Mutations in a three-helix minibinder against a VRR-NUC domain-containing protein

The target was a VRR-NUC domain-containing protein from bacteria, and the sequence used may be a single domain of it.

Target sequence: MVLQLDEFALIKNPSMNNDKAKWEKASETAHRTSRWAKTMTKWLITKNCKNGAKWHVVNFVGTANSESRGVVDLIAIRKDHRCQNPPIKIGDLFEVVLIQVKGGCAPFPTPEDIVRLKKVAKHHRAQAVVLSEWKPKKRLQLYLLQRNKWIEASPREIF

The binder was a minibinder of 64 residues, built from three helices.

Starting design: MIDVKSLSKEEIKRLMAKNLEIMEDYSHSDDDSPEAYELYENALDILEEIEEHYDVDELLRKIN

The predicted pose of the binder on its target:
């Protein structure tokens, strides 16, 4: 059993310099991509809506690093055209989907965040809670919150 | 680089939708070639140029 610490490999390694440059470029692209996560989410929702009333998607996140930032990044709202009891008429009601957006290397919501999302959804009678995750060189993926688990779903399955 | 200021509002909406689609397609693709990566970065460059001159959220509302 022989451990050989090869001083040649530690002193000069041209491939390490190339690897560092590749990491820096990939990190820059990841940062640029993550800035577009909310925009891409809105675009895919409006592009892939089911039949029915159009979804309006509203920015809802507060100022970064403020106590009022909130746990919901986007709210999707549309007319609810289901039959209603008088005096409520078609078009008087709306339905709501709550959306959290994660871009770049952001981690999934914590258990505490899930509790907050569920309470907000219950309070506003939201139809669904959705996580939108977009990482560089990965598909933008939507998830439905079911109980305490994130279940993969397409935009057309939700919107 | 396309001169964003010379385009009509309708041309800007189409350009934005096209480049958002390029970014989505790349994200689904197994193509890691330098050519595919360059196309993705060019789409980012165009979208960032649009963002410098237009309210992207307003443009998205009107794409439909």

Every structure and every outcome described here was computed, and none was measured in an experiment. The site lay mainly on target helices. Target W36, M40 and W43 formed its greasy, aromatic centre, joined by W134 from a strand. Basic residues surrounded them: target R32, R35, K42 and K47 on the helices, and K25, K138 and R139 in loops. In the starting design, binder helix 1 lay over target M40 and W43, helix 2 ran along R32, R35 and W36, and helix 3 reached W36, K42 and W43. Each mutant below is compared with the parent, the best-ranked design at that point.

The first mutant, A17D/D32G, changed helix 1 and the loop after it. It was predicted to be beneficial and became the parent. Binder A17 had only grazed target W43, whereas D17 formed an H-bond to it. G32 gave up the salt bridge of D32 with target K137, and binder E24 lost its salt bridge with target K47. The polar partner gained by W43 may have outweighed these losses, though the two mutations were not separated.

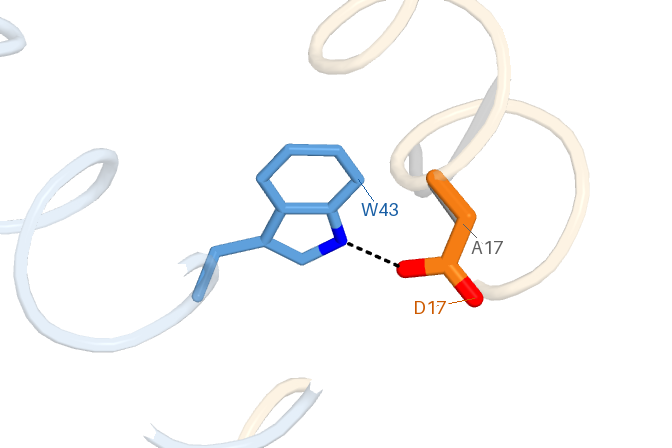
Close-up of A17D, with the old side chain in gray, the new one in orange and target W43 in blue. The close-ups each come from a single predicted structure, whose polar contacts are dashed; the discussion ignores those that don't recur across predictions.

The next mutant was L20S/E41D/V56D/I63L, with one mutation on each helix and one near the C-terminus. The predicted effect was strongly negative, and the parent was kept. In the parent, binder L20 packed against target M40 and W43, V56 against W36, and I63 against T46, while E41 paired with K25 and T29. The mutant complex had no reliable predicted pose, so its contacts could not be compared. Placing polar S20 and charged D56 against greasy target residues was probably unfavourable.

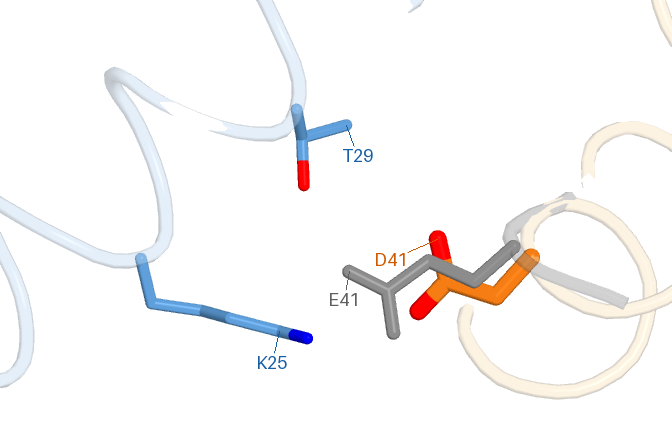
Close-up of E41D laid onto the earlier design's pose, with target K25 and T29.

D17Q/L44F/E51K followed, with one mutation on helix 1 and two on helix 2. It ranked far lower than the parent, which was retained. Q17 lost the H-bond to target W43, and K51 lost the salt bridge of E51 with R35 but still packed on W36. F44 reached W36 and W134 as well as R32, the only residue L44 had touched. Binder Y37 and Y40 lost their contacts with T29. The lost polar and charged pairs may have cost more than the new aromatic packing gained, but no single mutation can be blamed.

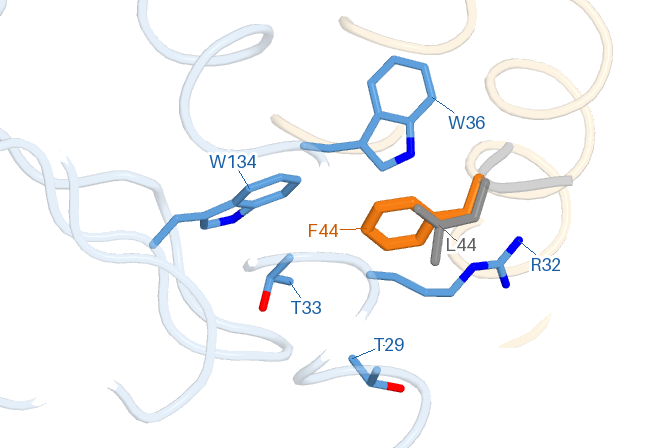
Close-up of L44F, with target T29, R32, T33, W36 and W134.

In E24Y/V56I/I63R/N64I, one mutation fell on helix 1, one on helix 3 and two at the C-terminal end. This mutant outperformed the parent in silico and replaced it. Binder E24 had packed on target L44 alone, while Y24 covered M40, W43 and L44. I56 kept the packing on W36, and R63 lost the contact with T46. Binder H28 also gained contacts with L140. The broad aromatic ring of Y24 probably suited this greasy patch, although it was not tested alone.

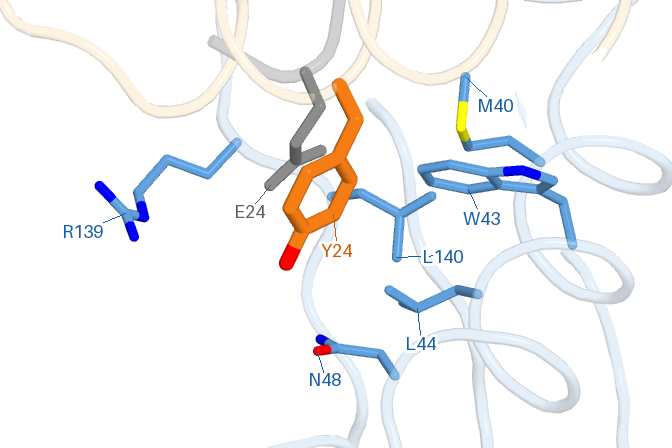
Close-up of E24Y, with target M40, W43, L44, N48, R139 and L140.

E21Q/H28Q/Y37F/E41Q altered two positions on helix 1 and two on helix 2. It was predicted to be neutral, so the parent stayed. Q21 exchanged a salt bridge with target K47 for an H-bond, and still packed on W43. Q28 lost the packing on L140 but kept its H-bond to that residue's backbone. F37 packed on K25 and T29, and Q41 held its H-bond to T29. Much of the contact pattern survived, which may be why the ranking hardly moved.

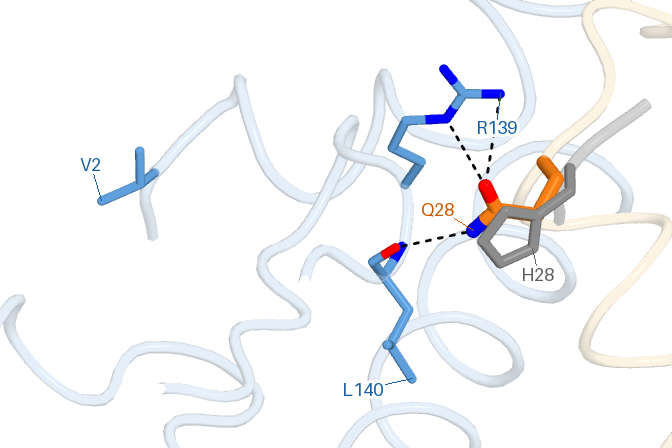
Close-up of H28Q, with target V2, R139 and L140.

H28Q/L44F combined two mutations already seen in other company. The pair was predicted to be deleterious, and the parent was unchanged. F44 again added packing on target W36 and W134, and binder E41 gained a salt bridge with R32. Against this, Q28 lost the packing on L140, and Y37 and Y40 lost their contacts with T29 and T33. These gains and losses do not clearly explain the result.

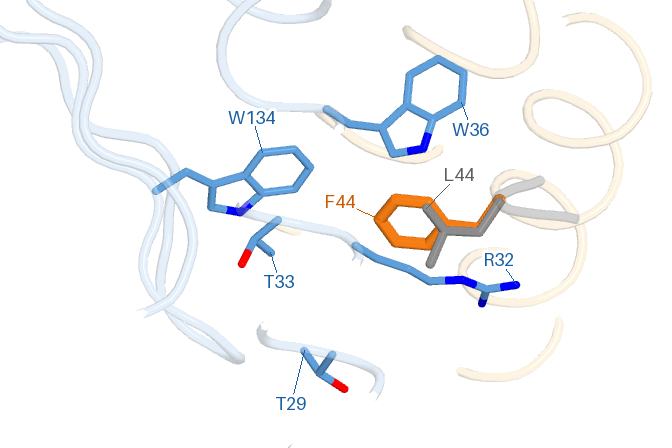
Close-up of L44F, with target T29, R32, T33, W36 and W134.

Y24F/E48Q took one residue from helix 1 and one from helix 2. It ranked far below the parent, which was kept. F24 still packed on target M40, W43 and L44, and added R139. E48, however, had held salt bridges with R32 and R35, and Q48 only brushed R35 and W36. The pose shifted, and binder H28 lost L140. Removing a negative charge that faced two arginines was probably the heavier loss.

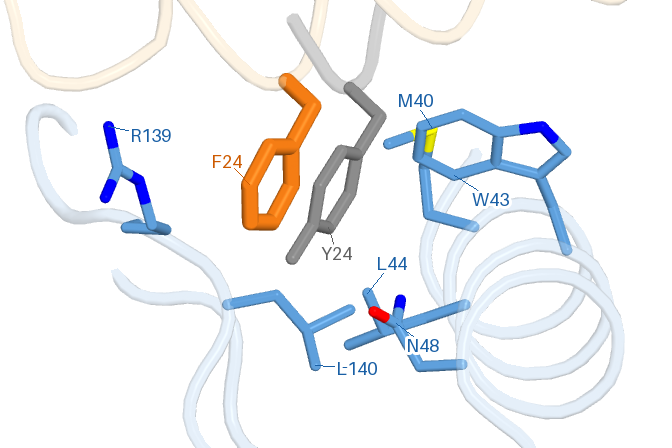
Close-up of Y24F, with target M40, W43, L44, N48, R139 and L140.

M23I/P34K/L44F joined a helix 1 mutation to two on helix 2. The predicted effect was positive, and this mutant became the parent. I23 packed on target M40 as well as W134, K34 touched nothing steadily, and F44 spread over R32, W36 and W134. Binder E41 gained a salt bridge with R32 but also sat near the like charge of E28, and the contacts of Y37 and Y40 with T29 were lost. Better greasy packing is a plausible reason, but L44F had been part of two lower-ranked mutants, so it cannot take the credit alone.

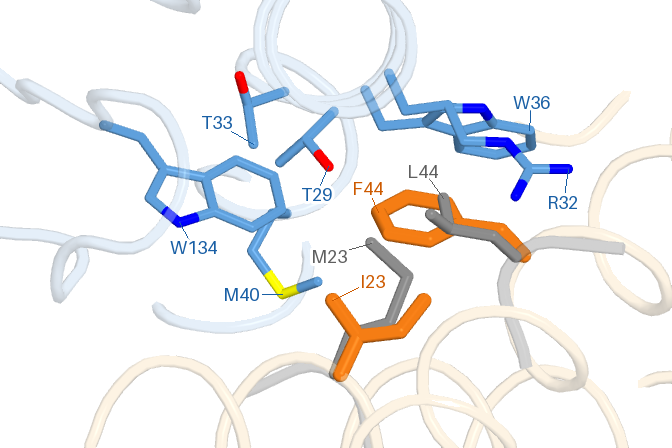
Close-up of L44F and M23I, with target T29, R32, T33, W36, M40 and W134.

Y37N/L47I placed both mutations on helix 2. It was predicted to be strongly deleterious, and the parent remained. Binder Y37 had made an H-bond to the backbone of target K25, while N37 merely grazed K137. I47 still packed on W36. The pose shifted and H28 lost L140, although Y24 gained R139 and L140. The small polar N37 was probably a poor substitute for the tyrosine, but L47I was not ruled out.

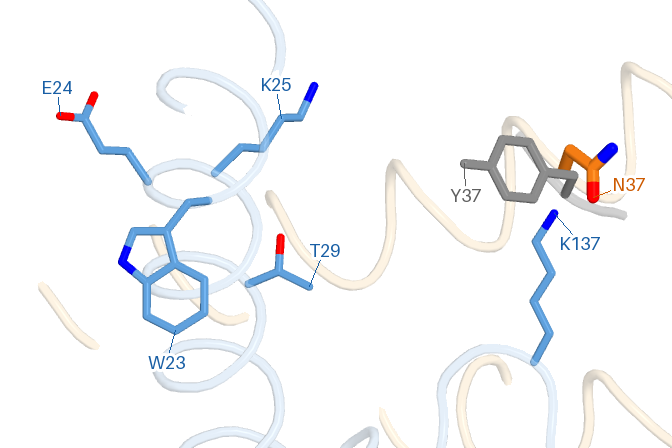
Close-up of Y37N, with target W23, E24, K25, T29 and K137.

E48Y/L60T changed helix 2 and helix 3. This mutant underperformed the parent in silico and was not carried forward. Y48 packed on target R32, R35 and W36 but lost the salt bridge with R32. T60 replaced the packing of L60 on W43 with an H-bond to K42. As the pose shifted, binder D45 also lost its salt bridge with R32, and F44 its packing on W134. The aromatic ring evidently did not make up for the missing charge, if E48Y was the cause.

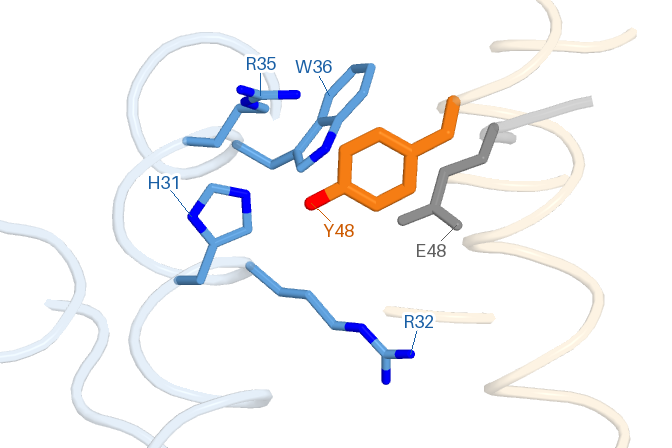
Close-up of E48Y, with target H31, R32, R35 and W36.

I23Y/Y37F/K62R had mutations on helix 1, on helix 2 and near the C-terminus. The ranking fell steeply, leaving the parent in place. Y23 kept the packing on target M40 and W134 and added H-bonds to W134 and to the backbones of K137 and K138. Even so, the pose shifted: binder Y24 lost M40, H28 lost its H-bond to R139 and its packing on L140, and F37 lost K25. The added bulk at position 23 may have displaced these neighbours.

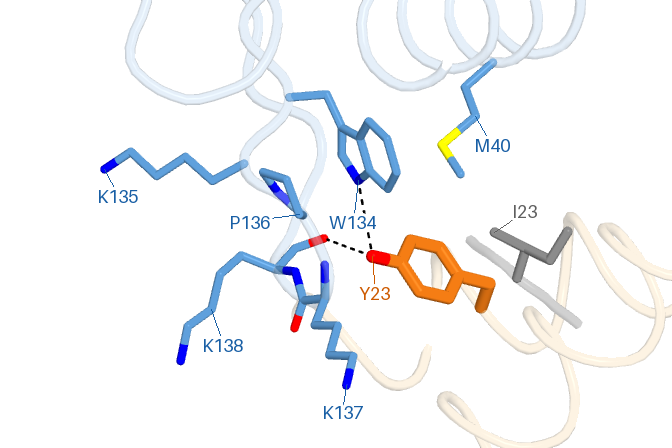
Close-up of I23Y, with target M40, W134, K135, P136, K137 and K138.

I23L/Y24F mutated two adjacent residues of helix 1. The prediction was essentially neutral, and the parent was kept. L23 still packed on target M40 and W134, and F24 on M40, W43 and L44, with L140 added. The pose shifted, and the side chain of H28 lost its contacts with R139 and L140. Both replacements were greasy and similar in size to the originals, which probably explains the small effect.

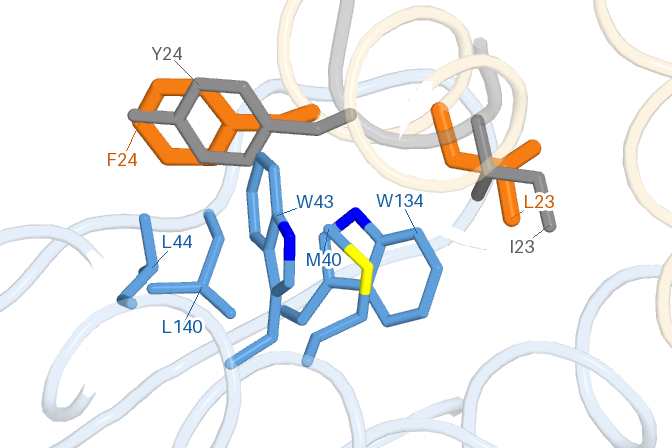
Close-up of Y24F and I23L, with target M40, W43, L44, W134 and L140.

L20F/E51K/K62P spread its mutations over helix 1, helix 2 and the C-terminal end. It too ranked about level with the parent, which was not replaced. F20 kept the contacts of L20 with target T39, M40 and W43 and added W36. K51 still packed on W36 but exchanged a salt bridge with R35 for a like charge close by. P62 packed on H56. The extra aromatic packing may have offset the poorer charge pairing.

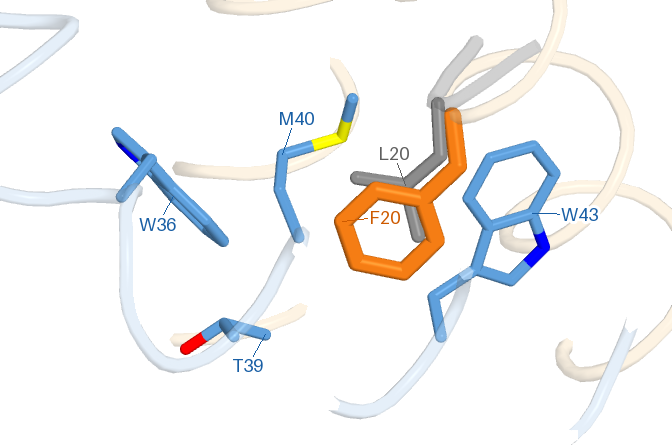
Close-up of L20F, with target W36, T39, M40 and W43.

D17Y/F44Y/D45Q/L47V made one mutation on helix 1 and three on helix 2. It was predicted to be strongly deleterious, and the parent stood. In the parent, binder D17 bonded to target W43, F44 packed on R32, W36 and W134, D45 formed a salt bridge with R32, and L47 packed on W36. No dependable pose was predicted for the mutant, so the new contacts are unknown. Loss of the charge facing R32 may have contributed.

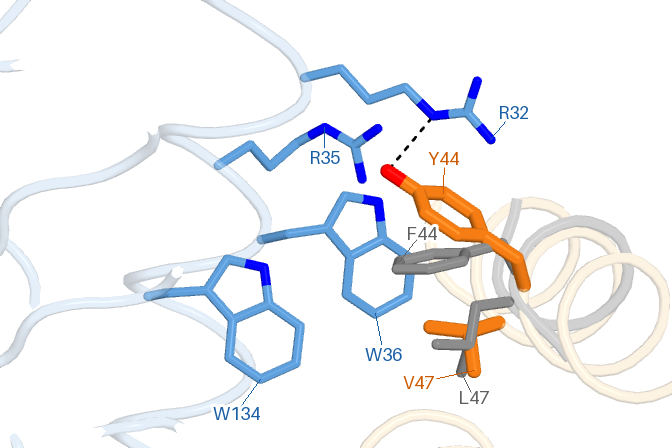
Close-up of F44Y and L47V, with target R32, R35, W36 and W134.

H28Y/E48Q/L60T took one position from each helix. It ranked far lower, and the parent was retained. Y28 packed on target R139 but lost the H-bonds to R139 and the backbone of L140. Q48 lost the salt bridge with R32, and T60 lost the packing on W43. Three parts of the interface weakened together, which probably accounts for the size of the drop without singling out a mutation.

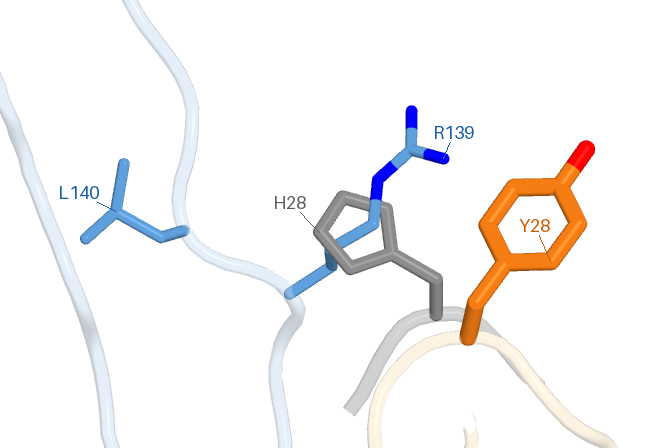
Close-up of H28Y, with target R139 and L140.

Y37F/E41M/E51K confined its mutations to helix 2. It was predicted to be neutral, and the parent was unchanged. F37 exchanged the H-bond to the backbone of target K25 for packing on K137. M41 lost the salt bridge with R32 but also removed the like charge near E28, and packed on both residues. K51 again faced R35, while the salt bridge of binder E48 moved from R32 to R35. Gains and losses of charge pairing may roughly have cancelled.

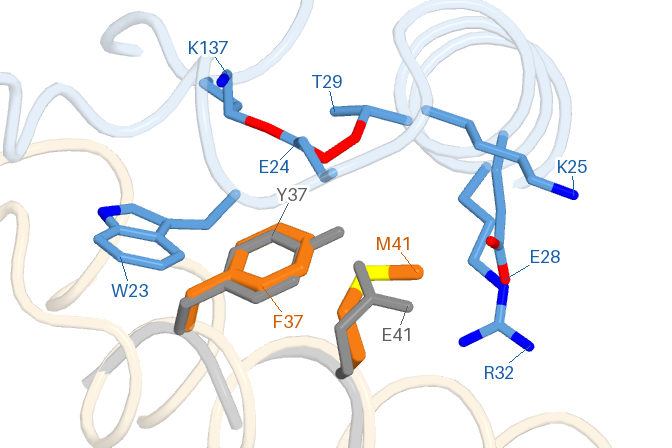
Close-up of E41M and Y37F, with target W23, E24, K25, E28, T29, R32 and K137.

Y37M/F44S/I64F changed two helix 2 positions and the C-terminal residue. The predicted effect was negative, and the parent was kept. M37 lost the H-bond to the backbone of target K25 and touched nothing steadily. S44 replaced packing on R32, W36 and W134 with one H-bond to W36, while F64 gained K54. The pose shifted, and binder H28 lost L140. Serine was probably too small and polar to replace the phenylalanine.

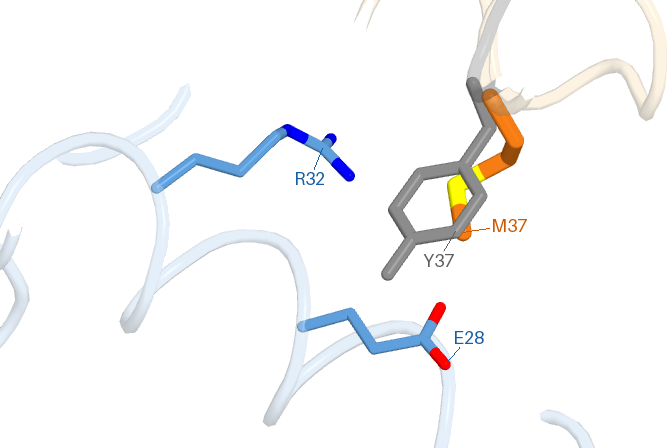
Close-up of Y37M with the old binder laid onto the new pose, showing target E28 and R32.

The best design overall was therefore the M23I/P34K/L44F mutant, which also carried A17D, E24Y, D32G, V56I, I63R and N64I. It was predicted to be far better than the starting design, with a confident interface.

Final design: MIDVKSLSKEEIKRLMDKNLEIIYDYSHSDDGSKEAYELYENAFDILEEIEEHYDIDELLRKRI

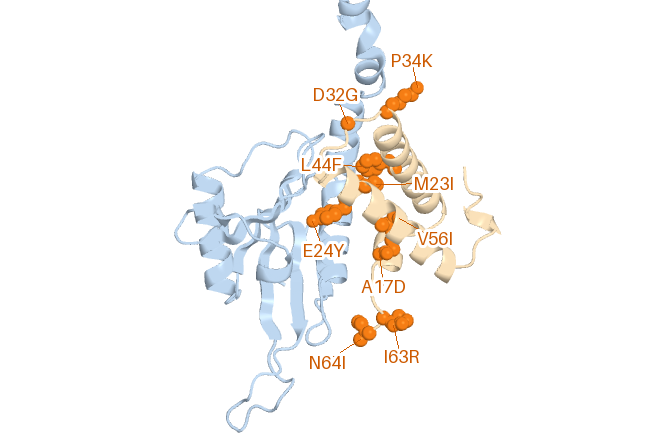
The whole final complex, with the target in pale blue, the binder in pale orange and the side chains that differ from the start as orange spheres.

The predictions favor a binder that covers the aromatic centre of this target with greasy side chains and faces its arginines with acids. On helix 1, position 20 accepted leucine or phenylalanine against M40 and W43, and position 23 accepted isoleucine or leucine against M40 and W134; serine at 20 and tyrosine at 23 appeared only in much lower-ranked mutants. Position 24 suited an aromatic residue, with or without a hydroxyl. Aspartate at 17, bonded to W43, was present in the best design, and its replacements by glutamine and tyrosine came in strongly deleterious mutants.

On helix 2, E48 looked the most important acid. All three mutants that replaced it ranked lower, though each carried another mutation. D45 also paired with R32, but was tested only once, in company. E41 and E51 were more tolerant, since neutral mutants lacked them. Phenylalanine at 44 appeared to depend on its surroundings, while serine there was unfavourable in its one combination. Position 37 tolerated phenylalanine in two neutral mutants, but asparagine and methionine came with losses. On helix 3, a greasy residue at 56 suited W36, and leucine at 60 suited W43; threonine at 60 appeared only in lower-ranked mutants.

The main things to avoid are polar or charged residues against W36, M40 and W43, and the loss of acids facing R32 and R35. Because most mutations were tested together, these remain computed tendencies rather than established rules.